Shaping a minibinder against an SCP2 domain

A methionine, with its flexible, greasy side chain, sits on a target helix between a tyrosine-bearing turn and a small alanine, near a second helix that offers valines and a serine. This site belongs to an SCP2 sterol-binding domain-containing protein from Rhodoferax.

Target sequence: MLYDDLSALAQQLNDNRGARSLMEAFPKTIRIETDDGSALTLSFAGGRMAVAQGPGGEPDITVQTQPLAFARVVRGELDYSHLMAHGTLRVTKGKVSDMVLLNRILWITKRGAAA

Starting binder: MSIKEEIEELIEEIKRKIKEMSGYIPEDDPIYWFFDDVLELYKEALKKKSDPLLEGVKILFKSVLEELEEEEEEQ

Folding the sequences together gives this model.
Amino acid sequence: MLYDDLSALAQQLNDNRGARSLMEAFPKTIRIETDDGSALTLSFAGGRMAVAQGPGGEPDITVQTQPLAFARVVRGELDYSHLMAHGTLRVTKGKVSDMVLLNRILWITKRGAAA
Amino acid sequence: MSIKEEIEELIEEIKRKIKEMSGYIPEDDPIYWFFDDVLELYKEALKKKSDPLLEGVKILFKSVLEELEEEEEEQ
Repeated sequence: MLYDDLSALAQQLNDNRGARSLMEAFPKTIRIETDDGSALTLSFAGGRMAVAQGPGGEPDITVQTQPLAFARVVRGELDYSHLMAHGTLRVTKGKVSDMVLLNRILWITKRGAAA
Repeated sequence: MSIKEEIEELIEEIKRKIKEMSGYIPEDDPIYWFFDDVLELYKEALKKKSDPLLEGVKILFKSVLEELEEEEEEQ
């Protein structure tokens, strides 16, 4: 579900020339821990996004969230700041402000299509 | 002190810290965009008159300030 949504988005972003420069500026690994006890890893390297099942290695950023809520952010239906304000998305390792760049990347196909 | 007054004090403190640190933080640092995003959420919380959202906004403004203070310590 969340993995499938993120994987589909990664394919779109990796084929999007406009997204490359933003992803190149964000060479980070994000561990997404969900409240059902599972984890996903998002990796940005070389202007590409990769998604893997499991916790992976040592991440730059760890986020704890509810998978259904975060999937809505991935689909462009909710803003990440609402989740953070309600406590359904929390940064437990790394800089909170980096969530802005992640959100910009995740939403670029929703907004950048007009540009 | 009301929650709104507490938030307004946090906003002013953040603005002062940004001014003090001008020249030490890159102009394109995501902390500025994070602050702007929380300000927009604050406007929404006031319009909706949502106490739970206001409490969340206060916590997020504290996170902005904490991150700025960490940047200062690294200087």

Nothing here is measured: all structures and outcomes are computed predictions. The binder has 75 residues and meets the target with helices 2 and 3; every residue cited with a higher number is the target's. Each variant is made from the running best, initially the starting binder, and compared with it. Changes are kept only where stated.

Problem: Binder Gly56 grazes target Ala85, and Leu60 rests on Met84 and Ala85. What happens with tyrosine in place of Gly56 and tryptophan in place of Leu60?

Solution: The variant is predicted to bind worse. Tyr56 reaches His86 and Gly87, and Trp60 hydrogen-bonds to the Met84 backbone, but Ile31, Phe34 and Leu41 lose contacts. The added bulk may displace helix 2.

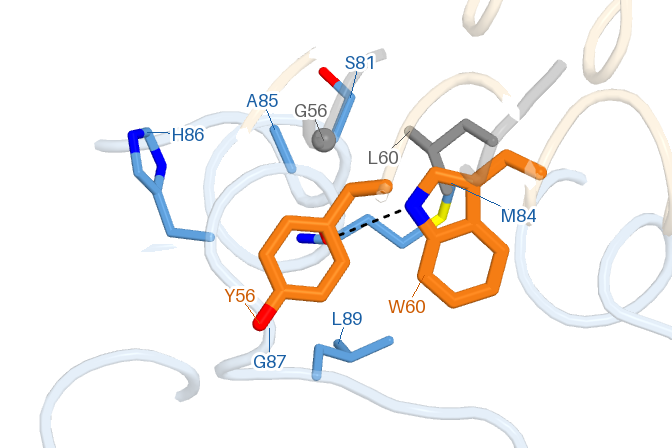
Tyr56 and Trp60 near target Met84 to Gly87, with old side chains gray, new ones orange and target residues blue. In every panel, a dashed line is a polar contact in that particular model; the text follows the consensus of the predictions, so the two can differ.

Problem: Ile31 touches target Ser97, while Phe34 lies against Met84, Val96, Ser97 and Val100. How does valine in place of Ile31 fare with leucine in place of Phe34?

Solution: The prediction is essentially unchanged. Val31 only brushes Ser97, and Leu34 keeps all but Met84, so a smaller hydrophobic side chain apparently serves here.

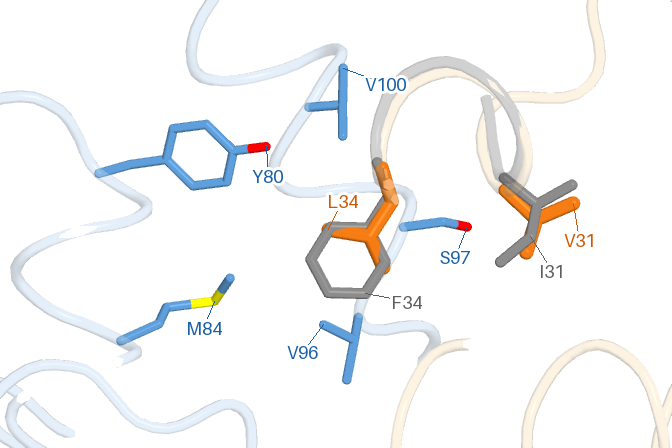
Leu34 and Val31 with target Met84, Val96, Ser97 and Val100.

Problem: Glu67 touches target Lys95 and hydrogen-bonds to the Ser97 side chain and the Val96 and Ser97 backbone. What about lysine in place of Glu67, with valine in place of Leu60, beside Met84?

Solution: This variant comes out far behind in the prediction, with no reliable pose. Lysine cannot accept those hydrogen bonds and may repel Lys95, though the shorter Val60 could also contribute.

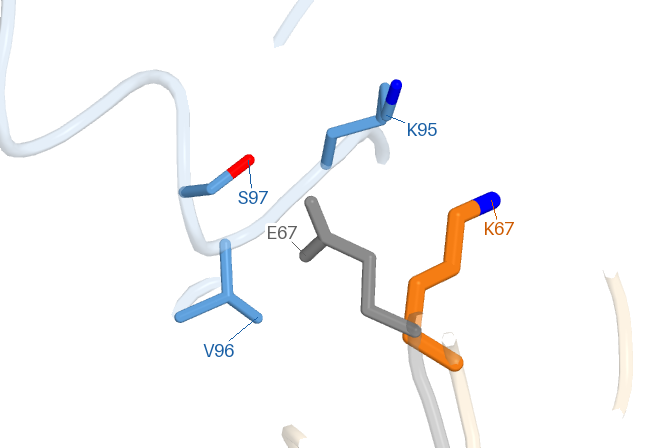
Lys67 overlaid on the earlier pose, by target Lys95, Val96 and Ser97.

Problem: What follows from tyrosine in place of Phe34, on the target's Met84 and valines, and isoleucine in place of Gly56, near Ala85?

Solution: Predicted binding is far worse, and the binder's placement is uncertain. A hydroxyl may be awkward in that greasy patch, or Ile56 may crowd the target.

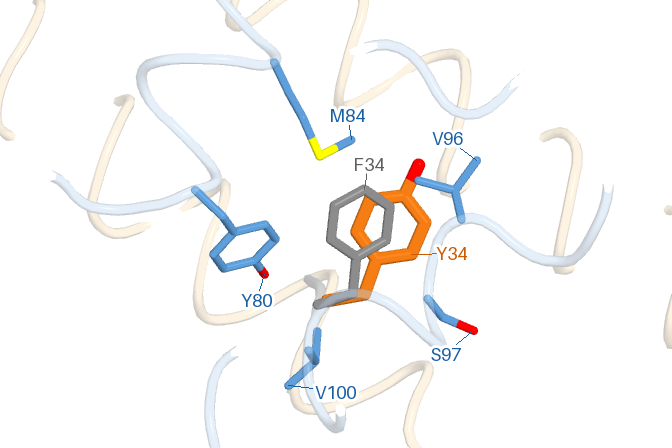
Tyr34 overlaid on the earlier pose, by target Met84, Val96 and Val100.

Problem: Leu41 lies on target Ser81 and His82, and Leu60 on Met84 and Ala85. What do phenylalanine in place of Leu41 and isoleucine in place of Leu60 do?

Solution: The pair underperforms badly in silico, leaving no dependable complex. Both remain hydrophobic, so shape is the likely trouble at one position or both.

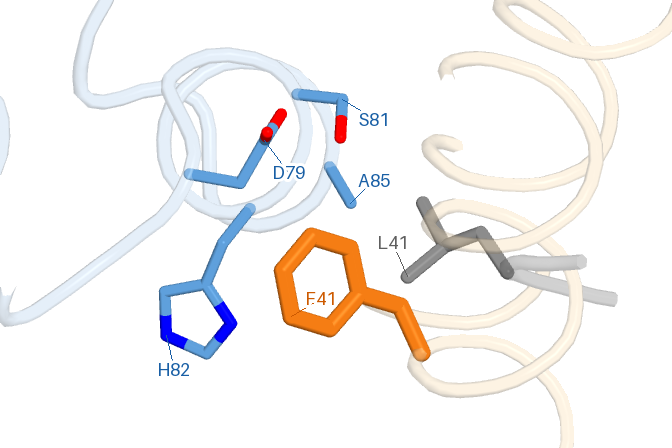
Phe41 near target Ser81, His82 and Ala85.

Problem: Pro30 touches target Ser97 and Leu101. How does asparagine in place of Pro30 do alongside leucine in place of Phe34, on the Met84 patch?

Solution: The variant draws level in the prediction. Asn30 keeps Ser97 and Leu34 keeps the valines, suggesting that their contacts with Leu101 and Met84 are dispensable.

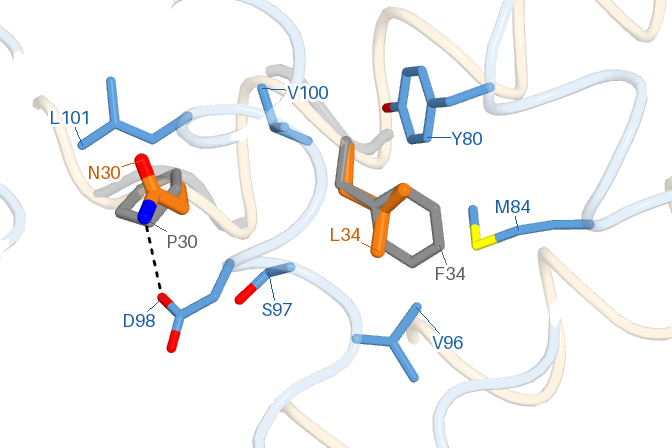
Asn30 and Leu34 with target Val96, Ser97, Val100 and Leu101.

Problem: Glu71 forms a salt bridge with target Lys95. What comes of tyrosine in place of Glu71, plus glutamine in place of Phe34, against Met84 and the valines?

Solution: It is predicted to bind much worse. Tyr71 finds no lasting partner, Gln34 retains only the valines, and Glu67 loses its Val96 bond. A polar amide probably suits this patch poorly, though neither change is isolated.

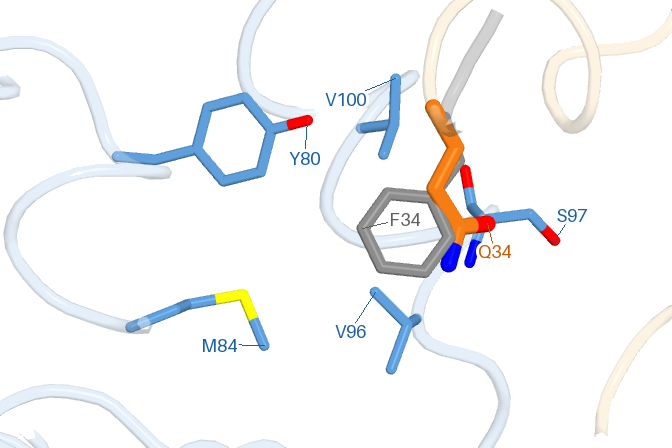
Gln34 among target Met84, Val96 and Val100.

Problem: Glu44 hydrogen-bonds to target His82, which Leu41 also touches. What is the effect of arginine in place of Leu41 and aspartate in place of Glu44?

Solution: The variant falls far behind in the prediction. Arg41 forms a salt bridge with Asp79, but Asp44 loses hold, and Pro30, Ile31 and Trp33 shed contacts. The new charge pair may pull helix 2 out of position.

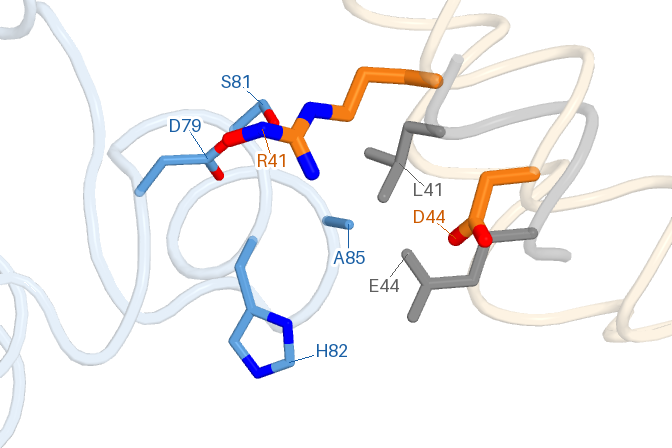
Arg41 and Asp44 near target Asp79, Ser81 and His82.

Problem: Asp37 touches and hydrogen-bonds to target Tyr80. What about asparagine in place of Asp37, with valine in place of Ile31, beside Ser97?

Solution: It underperforms severely in silico, with no trustworthy pose. Val31 was tolerated earlier, which points toward Asn37, but the contacts do not explain why.

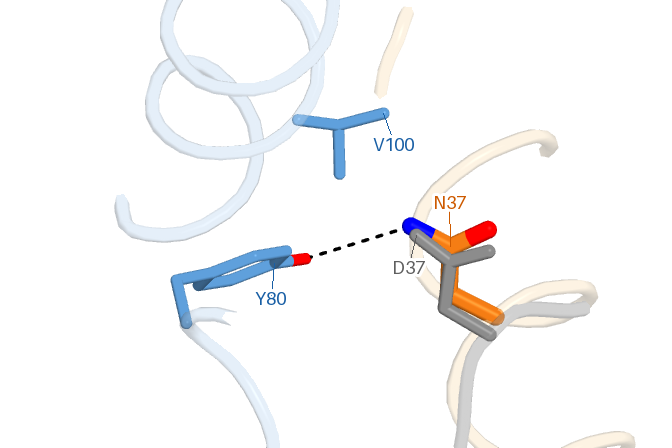
Asn37 near target Tyr80 and Val100.

Problem: How does the binder respond to alanine in place of Leu41, on target Ser81 and His82, and asparagine in place of Glu71, the partner of Lys95?

Solution: Predicted binding drops sharply, and no clear pose emerges. Alanine probably leaves a gap against the target helix; the shorter, uncharged Asn71 may add to the loss.

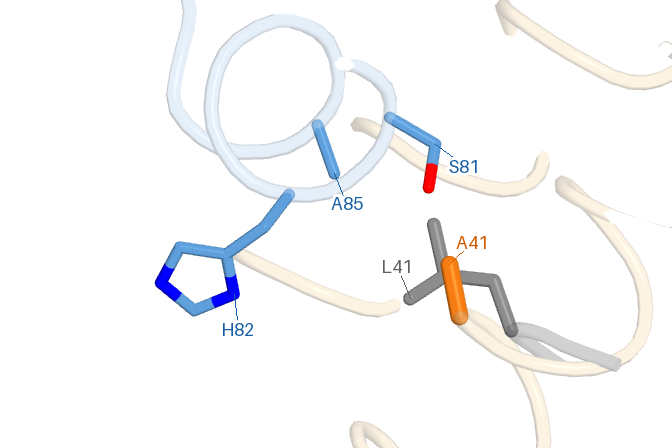
Ala41 facing target Ser81, His82 and Ala85.

Problem: Ile59 has no regular target contact, while Glu71 pairs with Lys95. What do arginine in place of Ile59 and glutamine in place of Glu71 bring?

Solution: The variant comes out ahead in the prediction and becomes the running best. Arg59 hydrogen-bonds to the Ala85 backbone, plausibly helped by its long reach. Gln71 only skims Lys95, so that salt bridge appears inessential.

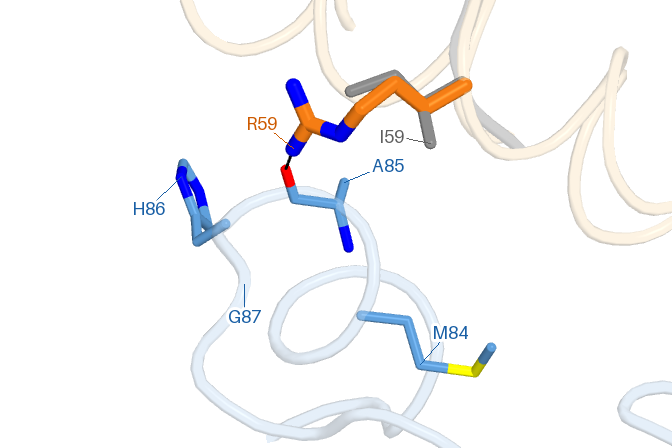
Arg59 beside target Met84, Ala85, His86 and Gly87.

Problem: Val57 grazes target Ala85, and Leu60 covers Met84 and Ala85. What happens with phenylalanine in place of Val57 and methionine in place of Leu60?

Solution: It holds even in silico. Phe57 settles on Ala85 and Met60 keeps leucine's partners, while Glu44 loses its His82 bond. Gains and losses may cancel.

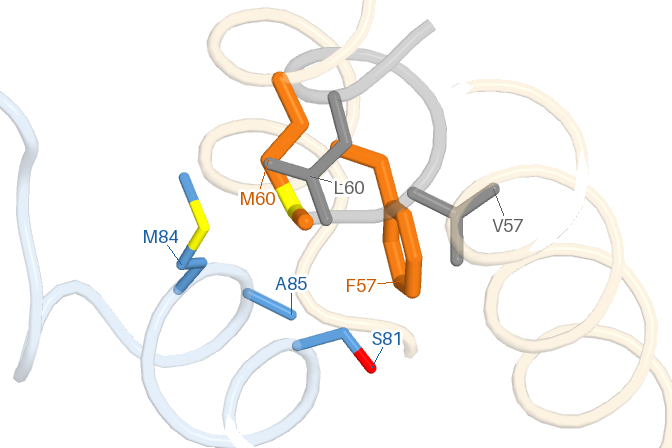
Phe57 and Met60 with target Ser81, Met84 and Ala85.

Problem: Leu53 lightly touches target Ala85 and His86, and Val57 grazes Ala85. How do methionine in place of Leu53 and isoleucine in place of Val57 fare?

Solution: The pair is predicted to bind better and joins the running best. Both still touch lightly, Met53 now also reaching His82, and Ser63 gains Val96. These small shifts do not clearly explain the improvement.

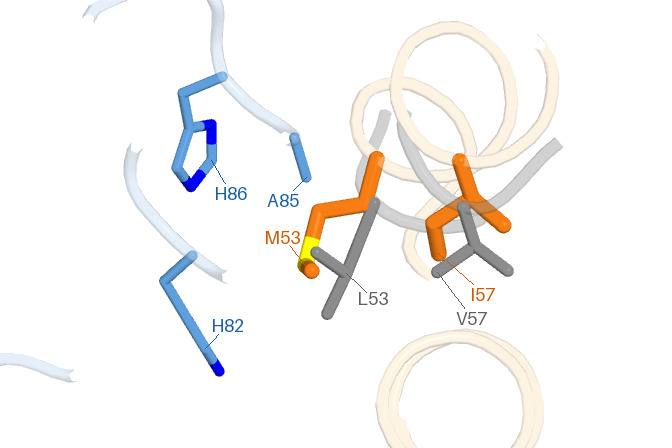
Met53 and Ile57 near target His82, Ala85 and His86.

Problem: Asp37 bonds to target Tyr80, and Pro52 has no lasting target contact. What follows from valine in place of Asp37 and serine in place of Pro52?

Solution: This variant outperforms the running best in silico and replaces it. Val37 brushes Tyr80, Ser81 and Val100, Ser52 brushes Ala85 and His86, and Leu41 gains Ala85, which Arg59 and Leu60 release. Removing a charge beside the greasy patch may help, as might freeing helix 3 of proline.

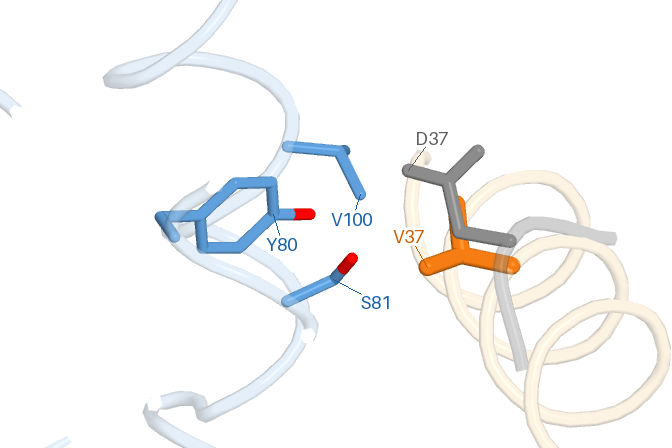
Val37 near target Tyr80, Ser81 and Val100.

Problem: Phe34 and Leu60 both press on target Met84. What about methionine in place of each?

Solution: Predicted binding stays about the same. Met34 keeps phenylalanine's partners and Met60 adds Ala85. A flexible hydrophobic chain seems to fit both spaces.

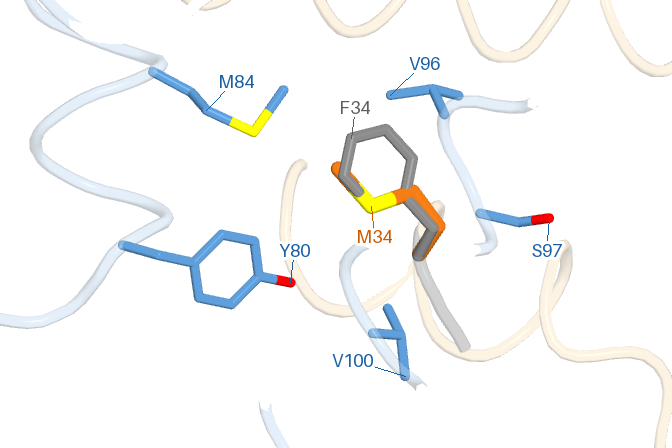
Met34 among target Met84, Val96, Ser97 and Val100.

Problem: Ser63 touches target Val96, and Glu67 bonds to Val96 and Ser97. What do asparagine in place of Ser63 and phenylalanine in place of Glu67 do?

Solution: The variant is predicted to bind far worse and has no convincing pose. Phenylalanine, like lysine earlier, cannot accept glutamate's hydrogen bonds, a likely cause, although Asn63 may contribute.

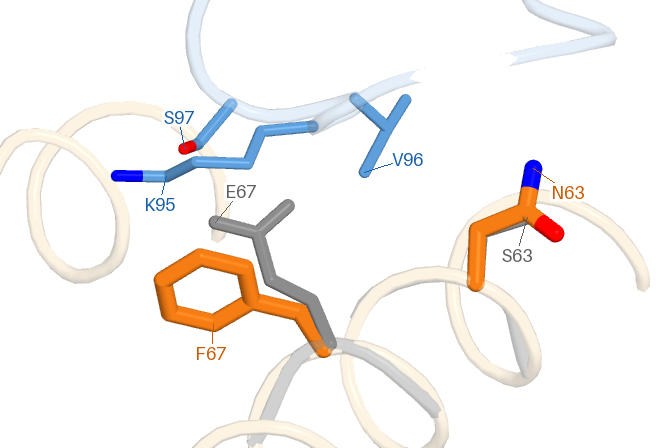
Asn63 and Phe67 overlaid on the earlier pose, by target Lys95, Val96 and Ser97.

Problem: Leu41 spans target Ser81, His82 and Ala85, while Arg59 now sits near the like-charged Arg90. How do isoleucine in place of Leu41 and asparagine in place of Arg59 fare?

Solution: They come out behind in the prediction. Ile41 keeps only Ser81, and Asn59 makes no stable contact. Isoleucine's earlier branch probably covers the helix less well, outweighing any relief of repulsion.

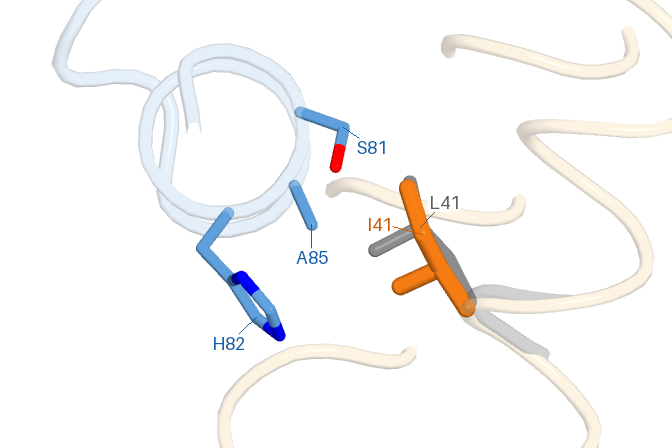
Ile41 by target Ser81, His82 and Ala85.

Problem: Trp33 lies on target Val100 and Arg104, and Gly56 grazes Ala85. What happens with valine in place of Trp33 and serine in place of Gly56?

Solution: There is little predicted difference. Val33 keeps Val100, and Ser56 touches Ala85 and bonds to the Gly87 backbone, perhaps offsetting the contacts that Leu41 and Glu44 lose with His82.

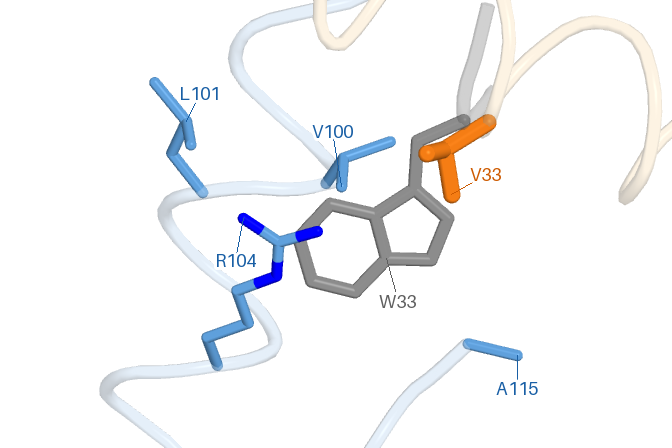
Val33 near target Val100, Leu101 and Arg104.

Problem: Phe34 covers the target's Met84 patch, and Ser52 skims Ala85 and His86. What about tryptophan in place of Phe34 and methionine in place of Ser52?

Solution: The variant underperforms in silico. Trp34 adds Tyr80 and Met52 still only skims, but Leu41, Met53 and Ser63 lose contacts. The larger ring may wedge the partners apart.

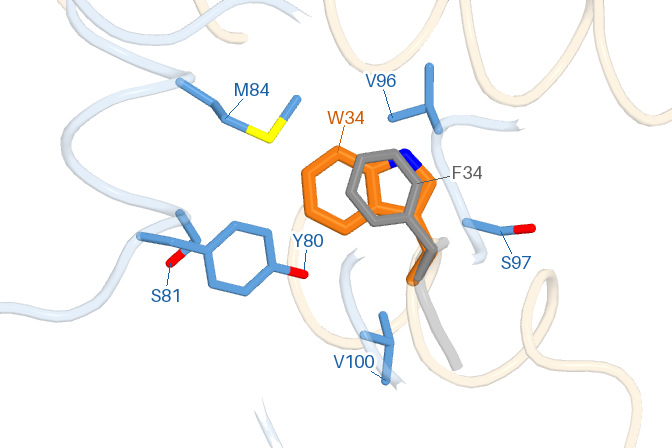
Trp34 among target Tyr80, Met84, Val96 and Val100.

The overall best carries Val37, Ser52, Met53, Ile57, Arg59 and Gln71. It is predicted to bind far better than the starting binder, with a confidently modelled interface.

Final binder: MSIKEEIEELIEEIKRKIKEMSGYIPEDDPIYWFFDVVLELYKEALKKKSDSMLEGIKRLFKSVLEELEEQEEEQ

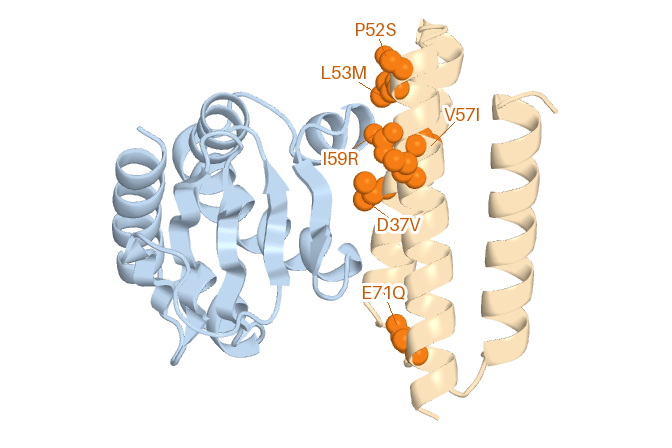
The final complex, target pale blue and binder pale orange, with changed side chains as orange spheres.

Because changes came in pairs, individual preferences are inferences. Against target Met84, Val96 and Val100, the predictions favor a medium-sized hydrophobic residue at binder position 34: phenylalanine, leucine or methionine. They favor leucine or methionine at 60 beside Met84, leucine at 41 along Ser81, His82 and Ala85, and glutamate at 67 to accept hydrogen bonds from Val96 and Ser97. Valine at 37, methionine at 53 and arginine at 59 accompany predicted gains, while positions 30 and 33 look forgiving.

The predictions argue against polar or oversized side chains at 34, bulk at 56, branching next to the backbone at 60, and replacing Leu41 or Glu67. They favor a snug hydrophobic fit anchored by that glutamate over extra contacts that disturb the rest of the interface.